# Fitting a nanobody to a cupin surface

The surface this nanobody covers belongs to a cupin domain-containing protein from Arthrobacter. Built from β-strands and their connecting loops, it mixes acidic, small polar and hydrophobic side chains.

Target sequence: MTYQTMSFDSLRPASGAAVFHGSEHGAHASFFVNSRGAERHRHPYEEIFVLLDGEIDFIIDGESGHAASETVIVIPAHTWHEFTATSADGVKMVNIHPVAQMQTEWAR

Starting nanobody: EVQLVESGGGLVQAGGSLRLFCAASGFTDGIGTMAWLRQAPGKRREWVALITRDGRAYYADSVKDRFTISRDNAKNTVSLQMNSLKPEDTAIYFCARIFGPFNDLWGQGTQVTVSS

Computed backbone of the complex, before any changes:
């Protein structure tokens, strides 16, 4: 495979997520059209949020914050985090998992 | 097993009110962030309202000031009070638990029909 494209029309789940990655050994990129948020979880690797449109409230490592569009958030490995969209249409964002296999531990 | 069951749908005249309920069972640490979505015939599912574990509520512009989402953590229920209903509100209404984009859980839906 030399390249791959996906359109949002072909990937319109109720949650608004679209996922693609460049290879089996590359990174996963999750593209959210209008995410409402994610509950508290962590990964054994660094995760990067790229906010494209909308706004979120977040709690990262127990610290509350707010981010608007055109913001990059870097979440260290093994760090508990959660977020909720505060904008009316949810948040458009990309989450980068820089691993071949995504791993998620949800809080209890 | 984990389940979400909606109820309270029905036929109502425009300008009327209806209250939807979502009963959640099988969750070991409470019901978390919950949402209502709706889907009209021939249309894409759209977000309606969301309530966080700590009770912060958010609404789509089309229902703001007419709909109220609330939760009862003791009963593991979420409700949607719908006032001043319009024919445009006719849809199947779904309750959802918002874990994250890949793990969200959905109910089967309840029909709301608003006649003019």

All structures and binding outcomes here are computer predictions, not measurements. Each variant is made from the running best and compared with it. Residues are numbered sequentially along each chain, without an antibody numbering scheme.

## 1. Y58N/P101Q

Y58N/P101Q ranks worse than the starting design. It puts amides into the binding loops CDR2 and CDR3, but neither design has a reliable placement on the target, so contacts cannot explain the loss.

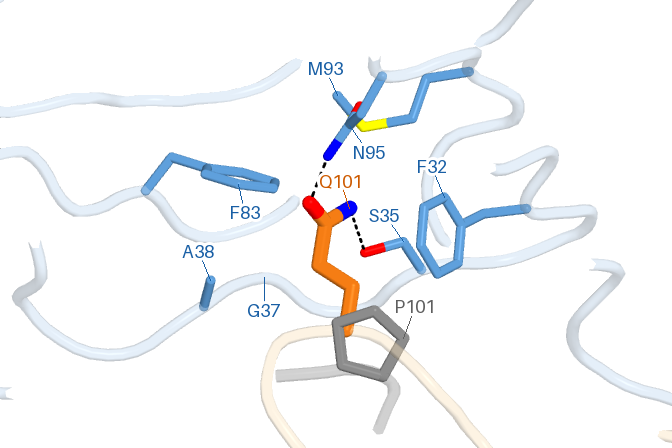
P101Q near target Phe32, Phe83 and Asn95, with the old side chain gray, the new one orange and target residues blue. Throughout, dashed lines are the polar contacts of just the one model drawn; the description keeps to bonds found in a majority of the models.

## 2. R56M/N103L/D104S

R56M/N103L/D104S scores below the start. The binder gives up two charges and an amide, and its position on the target remains uncertain.

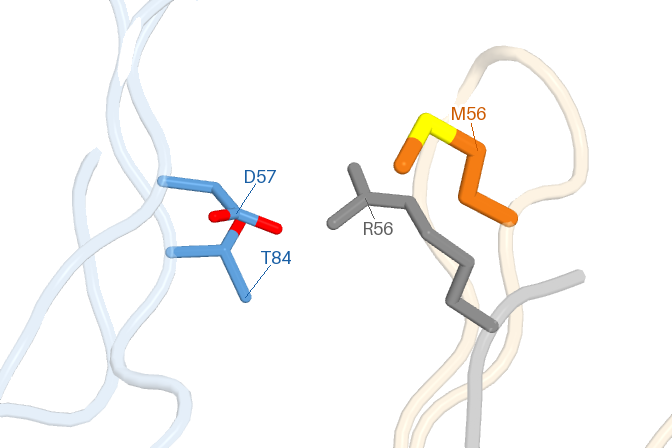
R56M beside target Asp57 and Thr84.

## 3. G32R/Y58A

G32R/Y58A is predicted to be deleterious. CDR1 gains a long basic side chain while CDR2 loses an aromatic ring, with no dependable pose to show which matters.

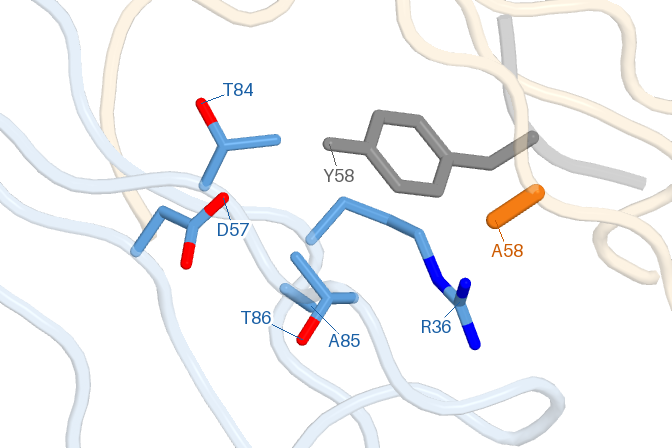
Y58A with target Arg36, Asp57, Thr84 and Thr86.

## 4. D29K/Y58A

D29K/Y58A also ranks worse. The recurring alanine casts suspicion on removing binder Tyr58, but the CDR1 charge reversal could contribute, and the pose is still unresolved.

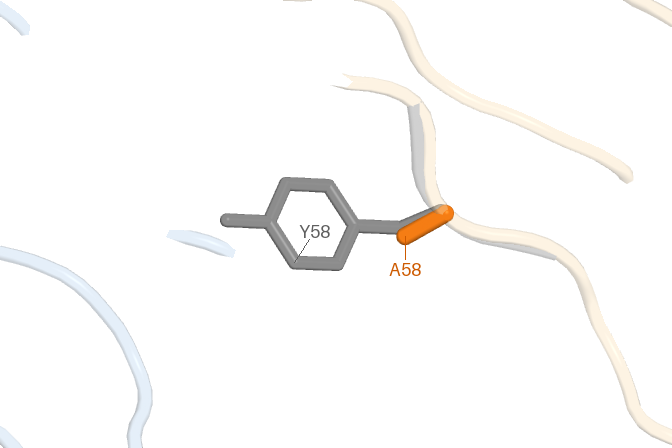
Y58A, with the old binder laid onto the new pose and no target residue close enough to draw.

## 5. R56H/R97K

R56H/R97K gives a predicted loss. Both mutations remove an arginine's guanidinium group, though the complex is too uncertain to identify any lost partner.

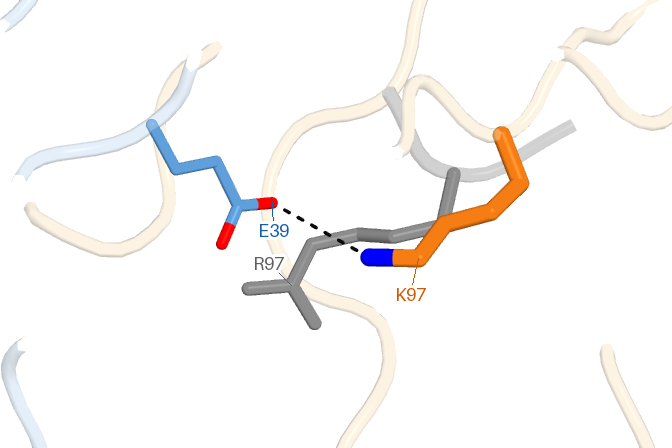
R97K beside target Glu39.

## 6. T28V/Y58I/G100D

T28V/Y58I/G100D scores below the start. With all three loops altered and no trustworthy contacts, the cause stays open.

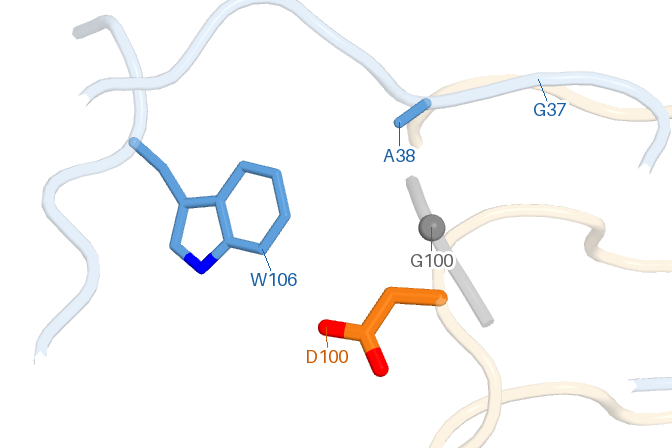
G100D near target Gly37, Ala38 and Trp106.

## 7. P101K

P101K alone ranks worse. A flexible, positively charged side chain replaces the rigid proline in CDR3, and the binder still finds no convincing pose.

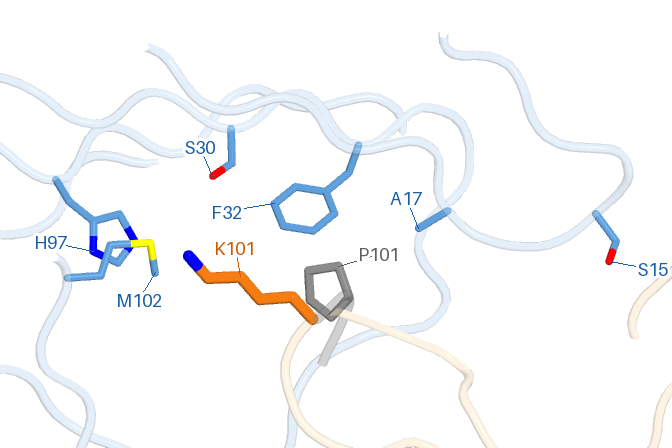
P101K near target Ala17, Phe32 and His97.

## 8. P101V

P101V is likewise predicted to be deleterious. A small hydrophobic residue leaves the placement unsettled too, and the start remains the running best.

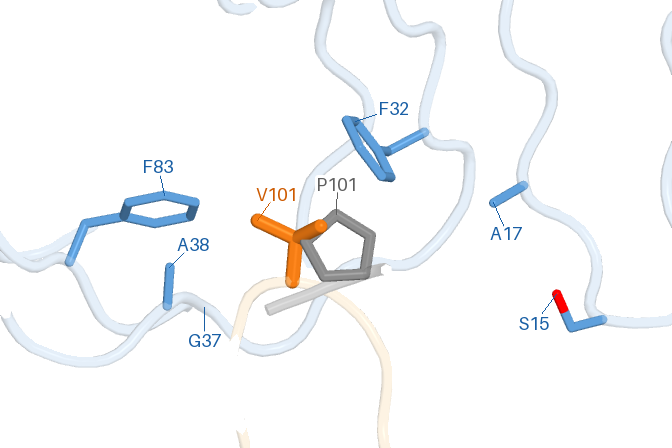
P101V near target Ala17, Phe32 and Phe83.

## 9. T52H/F99M

T52H/F99M ranks far better and becomes the running best. The binder now has a well-defined pose. In CDR2, His52 rests against target Thr84 and hydrogen-bonds to it. In CDR3, Met99 forms a backbone-to-backbone hydrogen bond with target Glu39 and packs against both Glu39 and Trp106.

Methionine may fit where a rigid phenyl ring cannot, letting the backbones meet. Because the mutations arrive together, however, neither can take sole credit.

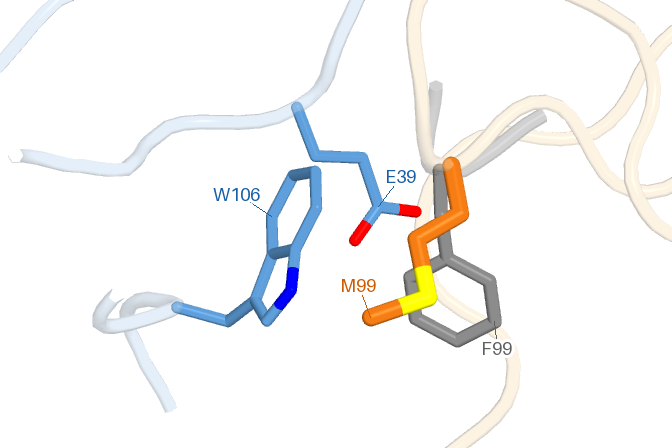
F99M with target Glu39 and Trp106.

## 10. R56Y/Y58H

R56Y/Y58H brings a large predicted loss. In the running best, binder Arg56 makes a salt bridge with target Glu82, while binder Tyr58 hydrogen-bonds to target Asp57 and lies against Thr84 and Thr86. The variant no longer docks reliably, suggesting that one or both residues anchor CDR2.

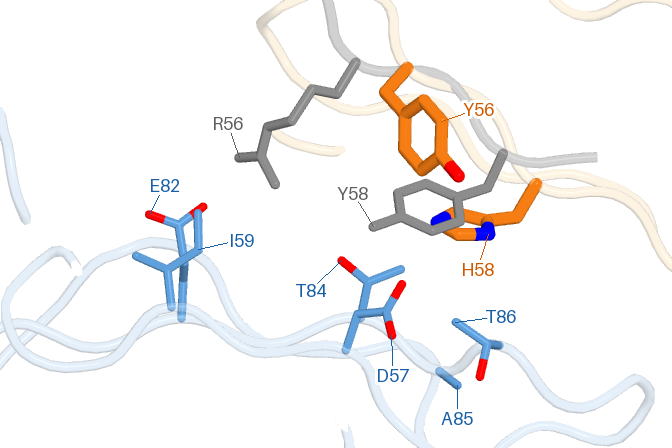
R56Y and Y58H with target Asp57, Glu82, Thr84 and Thr86.

## 11. P101K

P101K this time scores above the running best and is carried forward. Binder Pro101 rested on target Phe32. Lys101 instead lies along target His41 and Trp106, forms a salt bridge with Glu47 and hydrogen-bonds to His97.

Lysine plausibly suits the site because its hydrocarbon stem can pass aromatic rings and deliver a positive charge to an acid. The same mutation ranked worse in variant 7, so its value depends on the background, probably on having CDR3 already positioned.

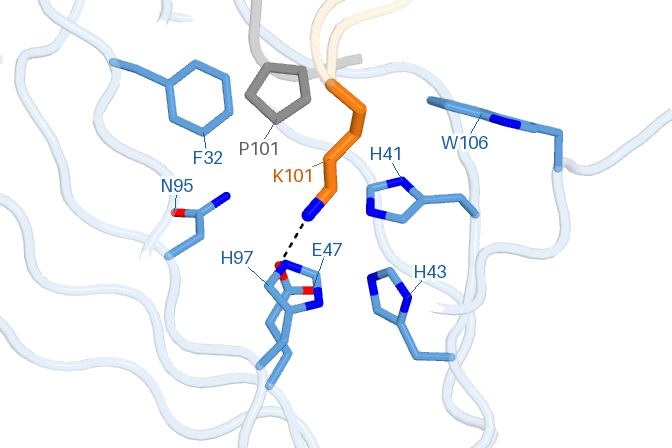
P101K, with the old binder laid onto the new pose, among target Phe32, His41, Glu47, His97 and Trp106.

## 12. M34I/L50T/H52T

M34I/L50T/H52T is a predicted gain and becomes the running best. Binder position 34 makes no lasting target contact before or after. Leu50 and His52 both packed against target Thr84, whereas the new threonines only graze it, and the histidine's hydrogen bond is gone. Thr50 also brushes target Arg36.

Elsewhere, binder Arg53 gains a salt bridge to target Glu39 and binder Tyr58 settles against target Asp57, although binder Asp29 now approaches the like-charged Glu39. Smaller side chains may let their neighbours seat better. Position 52 is back to its original threonine, so the histidine is dispensable here.

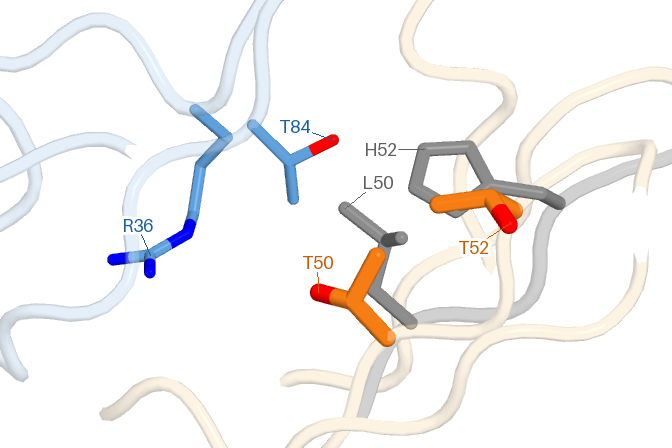
L50T and H52T with target Arg36 and Thr84.

## 13. G32S/F102M

G32S/F102M ranks worse. Binder Phe102 covered target Ala17 and Val19, but methionine keeps only Val19. Binder Ser32 presses more closely on target Glu39 than glycine did, and the binder residues around that acid rearrange: Thr33 trades packing for a hydrogen bond, Asp29 is no longer close, and Arg97 loses its salt bridge. The missing bridge or the reduced hydrophobic cover could explain the result.

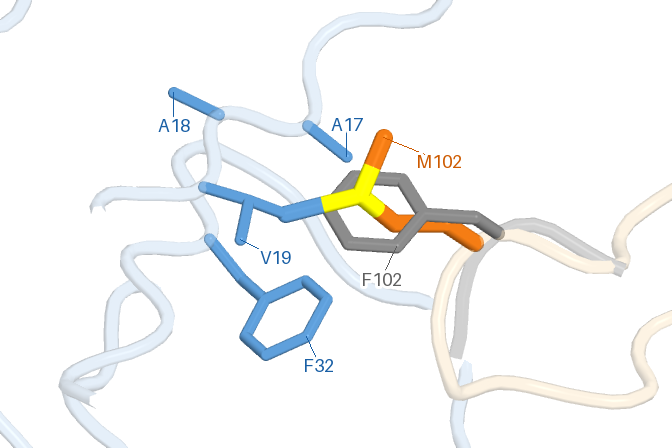
F102M with target Ala17, Val19 and Phe32.

## 14. R56K/R97K/K101W

R56K/R97K/K101W scores below the running best. Binder position 56 switches its salt bridge from target Glu82 to Asp57, and position 97 keeps only a faint contact with target Glu39. Binder Met99 also stops packing against Glu39.

The new Trp101 nestles among target residues including Phe32, Phe49, Phe83 and Trp106 and hydrogen-bonds to His41, but gives up the Glu47 salt bridge. Extensive packing apparently fails to repay the lost charge pairs, though no mutation is isolated.

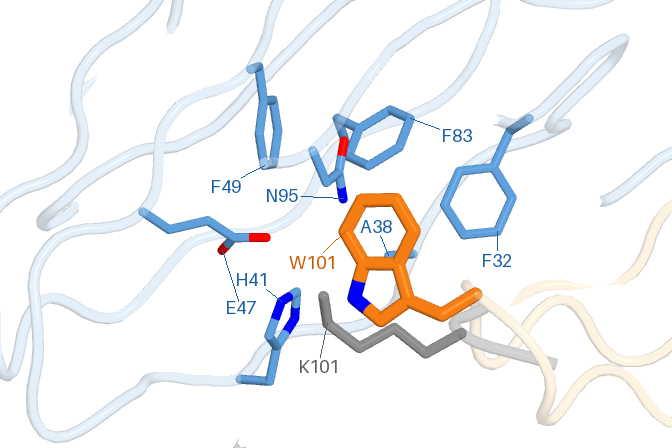
K101W among target Phe32, His41, Glu47, Phe49 and Phe83.

## 15. M99L

M99L is predicted to be neutral, so Met99 stays. Leucine preserves the backbone hydrogen bond to target Glu39 and the packing against Glu39 and Trp106. A similarly sized aliphatic side chain seems sufficient.

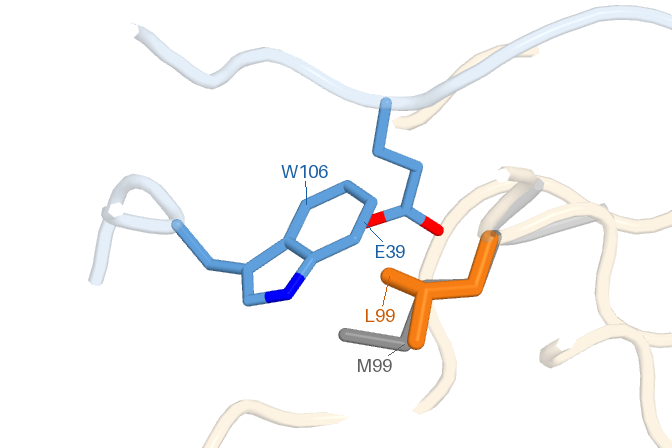
M99L with target Glu39 and Trp106.

## 16. Y58W

Y58W ranks far worse. Tryptophan still lies against target Asp57, Thr84 and Thr86, but the hydrogen bond to Asp57 disappears. This single mutation points to the tyrosine hydroxyl as important, although the larger ring may also fit less well.

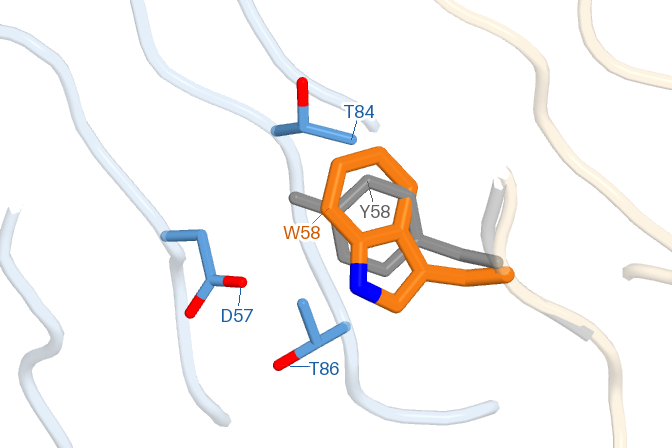
Y58W with target Asp57, Thr84 and Thr86.

## 17. F102W

F102W scores about level with the running best and is not adopted. The larger ring keeps target Val19, leaves Ala17 and reaches the target's Ser30, Phe32 and Met102. This patch appears to accept either aromatic residue without rewarding extra bulk.

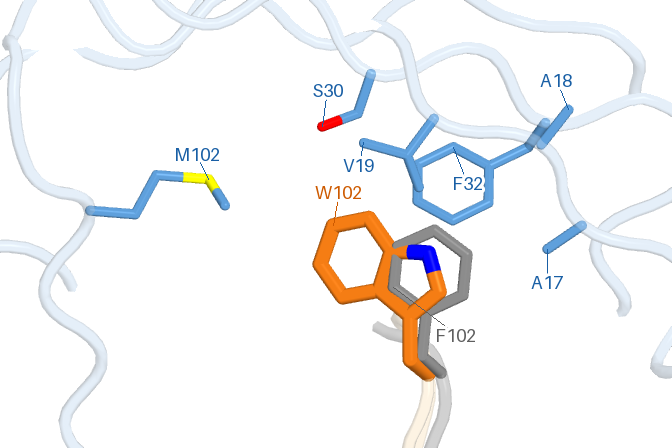
F102W with target Ala17, Val19, Ser30, Phe32 and Met102.

## 18. R56L/Y58N

R56L/Y58N is predicted to be strongly deleterious, and the pose becomes uncertain. Leucine cannot form the salt bridge to target Glu82, and asparagine probably lacks the reach to replace tyrosine at target Asp57, Thr84 and Thr86. The result echoes variant 10.

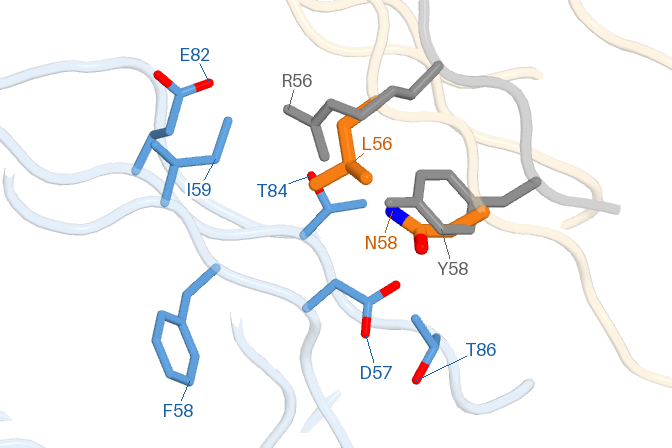
R56L and Y58N with target Asp57, Glu82, Thr84 and Thr86.

## 19. G32D/T50V/R53K

G32D/T50V/R53K scores far below the running best, with no reliable placement. Binder Gly32 lay at the edge of target Glu39, so aspartate there may be repelled, while R53K may disturb the salt bridge to the same acid. T50V removes a hydroxyl near target Arg36 and Thr84. These effects cannot be separated.

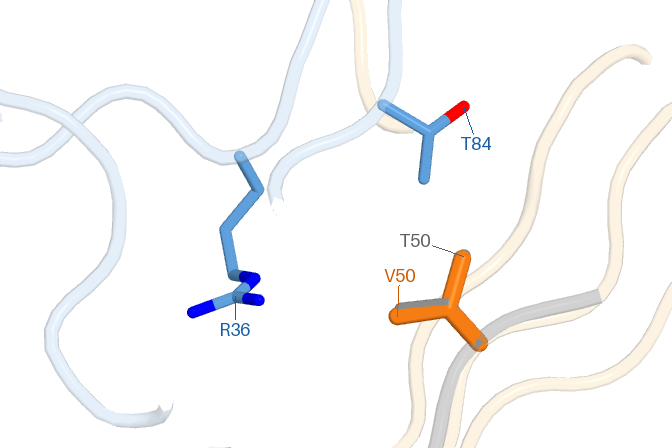
T50V, with the variant laid onto the earlier design's pose, near target Arg36 and Thr84.

## The resulting design

Variant 12 is the overall best. It differs from the start by M34I/L50T/F99M/P101K, ranks far better and has a confidently predicted interface.

Final sequence: EVQLVESGGGLVQAGGSLRLFCAASGFTDGIGTIAWLRQAPGKRREWVATITRDGRAYYADSVKDRFTISRDNAKNTVSLQMNSLKPEDTAIYFCARIMGKFNDLWGQGTQVTVSS

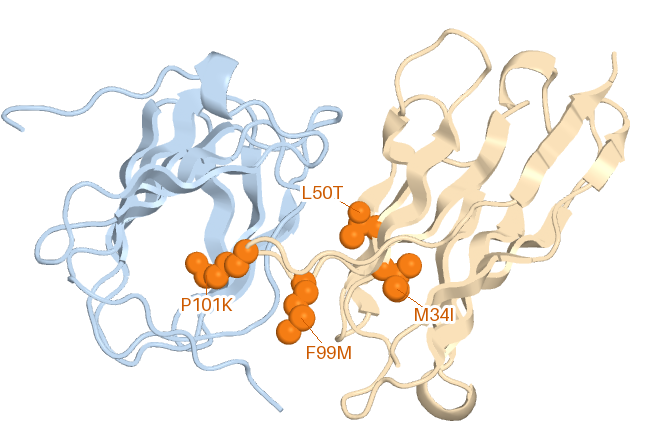
The final complex, with the target pale blue, the binder pale orange and side chains that differ from the start as orange spheres.

## What this target wants from a binder

The predictions favor positive side chains facing the target's acids: binder Arg53 and Arg97 at Glu39, Arg56 at Glu82 and, once CDR3 is positioned, Lys101 at Glu47. They also favor binder Tyr58, which combines a hydrogen bond to target Asp57 with packing on Thr84 and Thr86. Every variant replacing it ranks worse.

In CDR3, methionine or leucine suits position 99, lying against target Trp106 while its backbone pairs with Glu39. Phenylalanine or tryptophan suits position 102, over target Val19. Binder Thr33 adds contact at target Glu39, and binder Trp47 and Ile98 at target Arg36, though none of these was varied. Threonines at binder positions 50 and 52 are favored as a set with Ile34.

The predictions argue against trading salt bridges for bulk, replacing the binder's Arg56 and Tyr58 pair and, more tentatively, adding an acid beside target Glu39.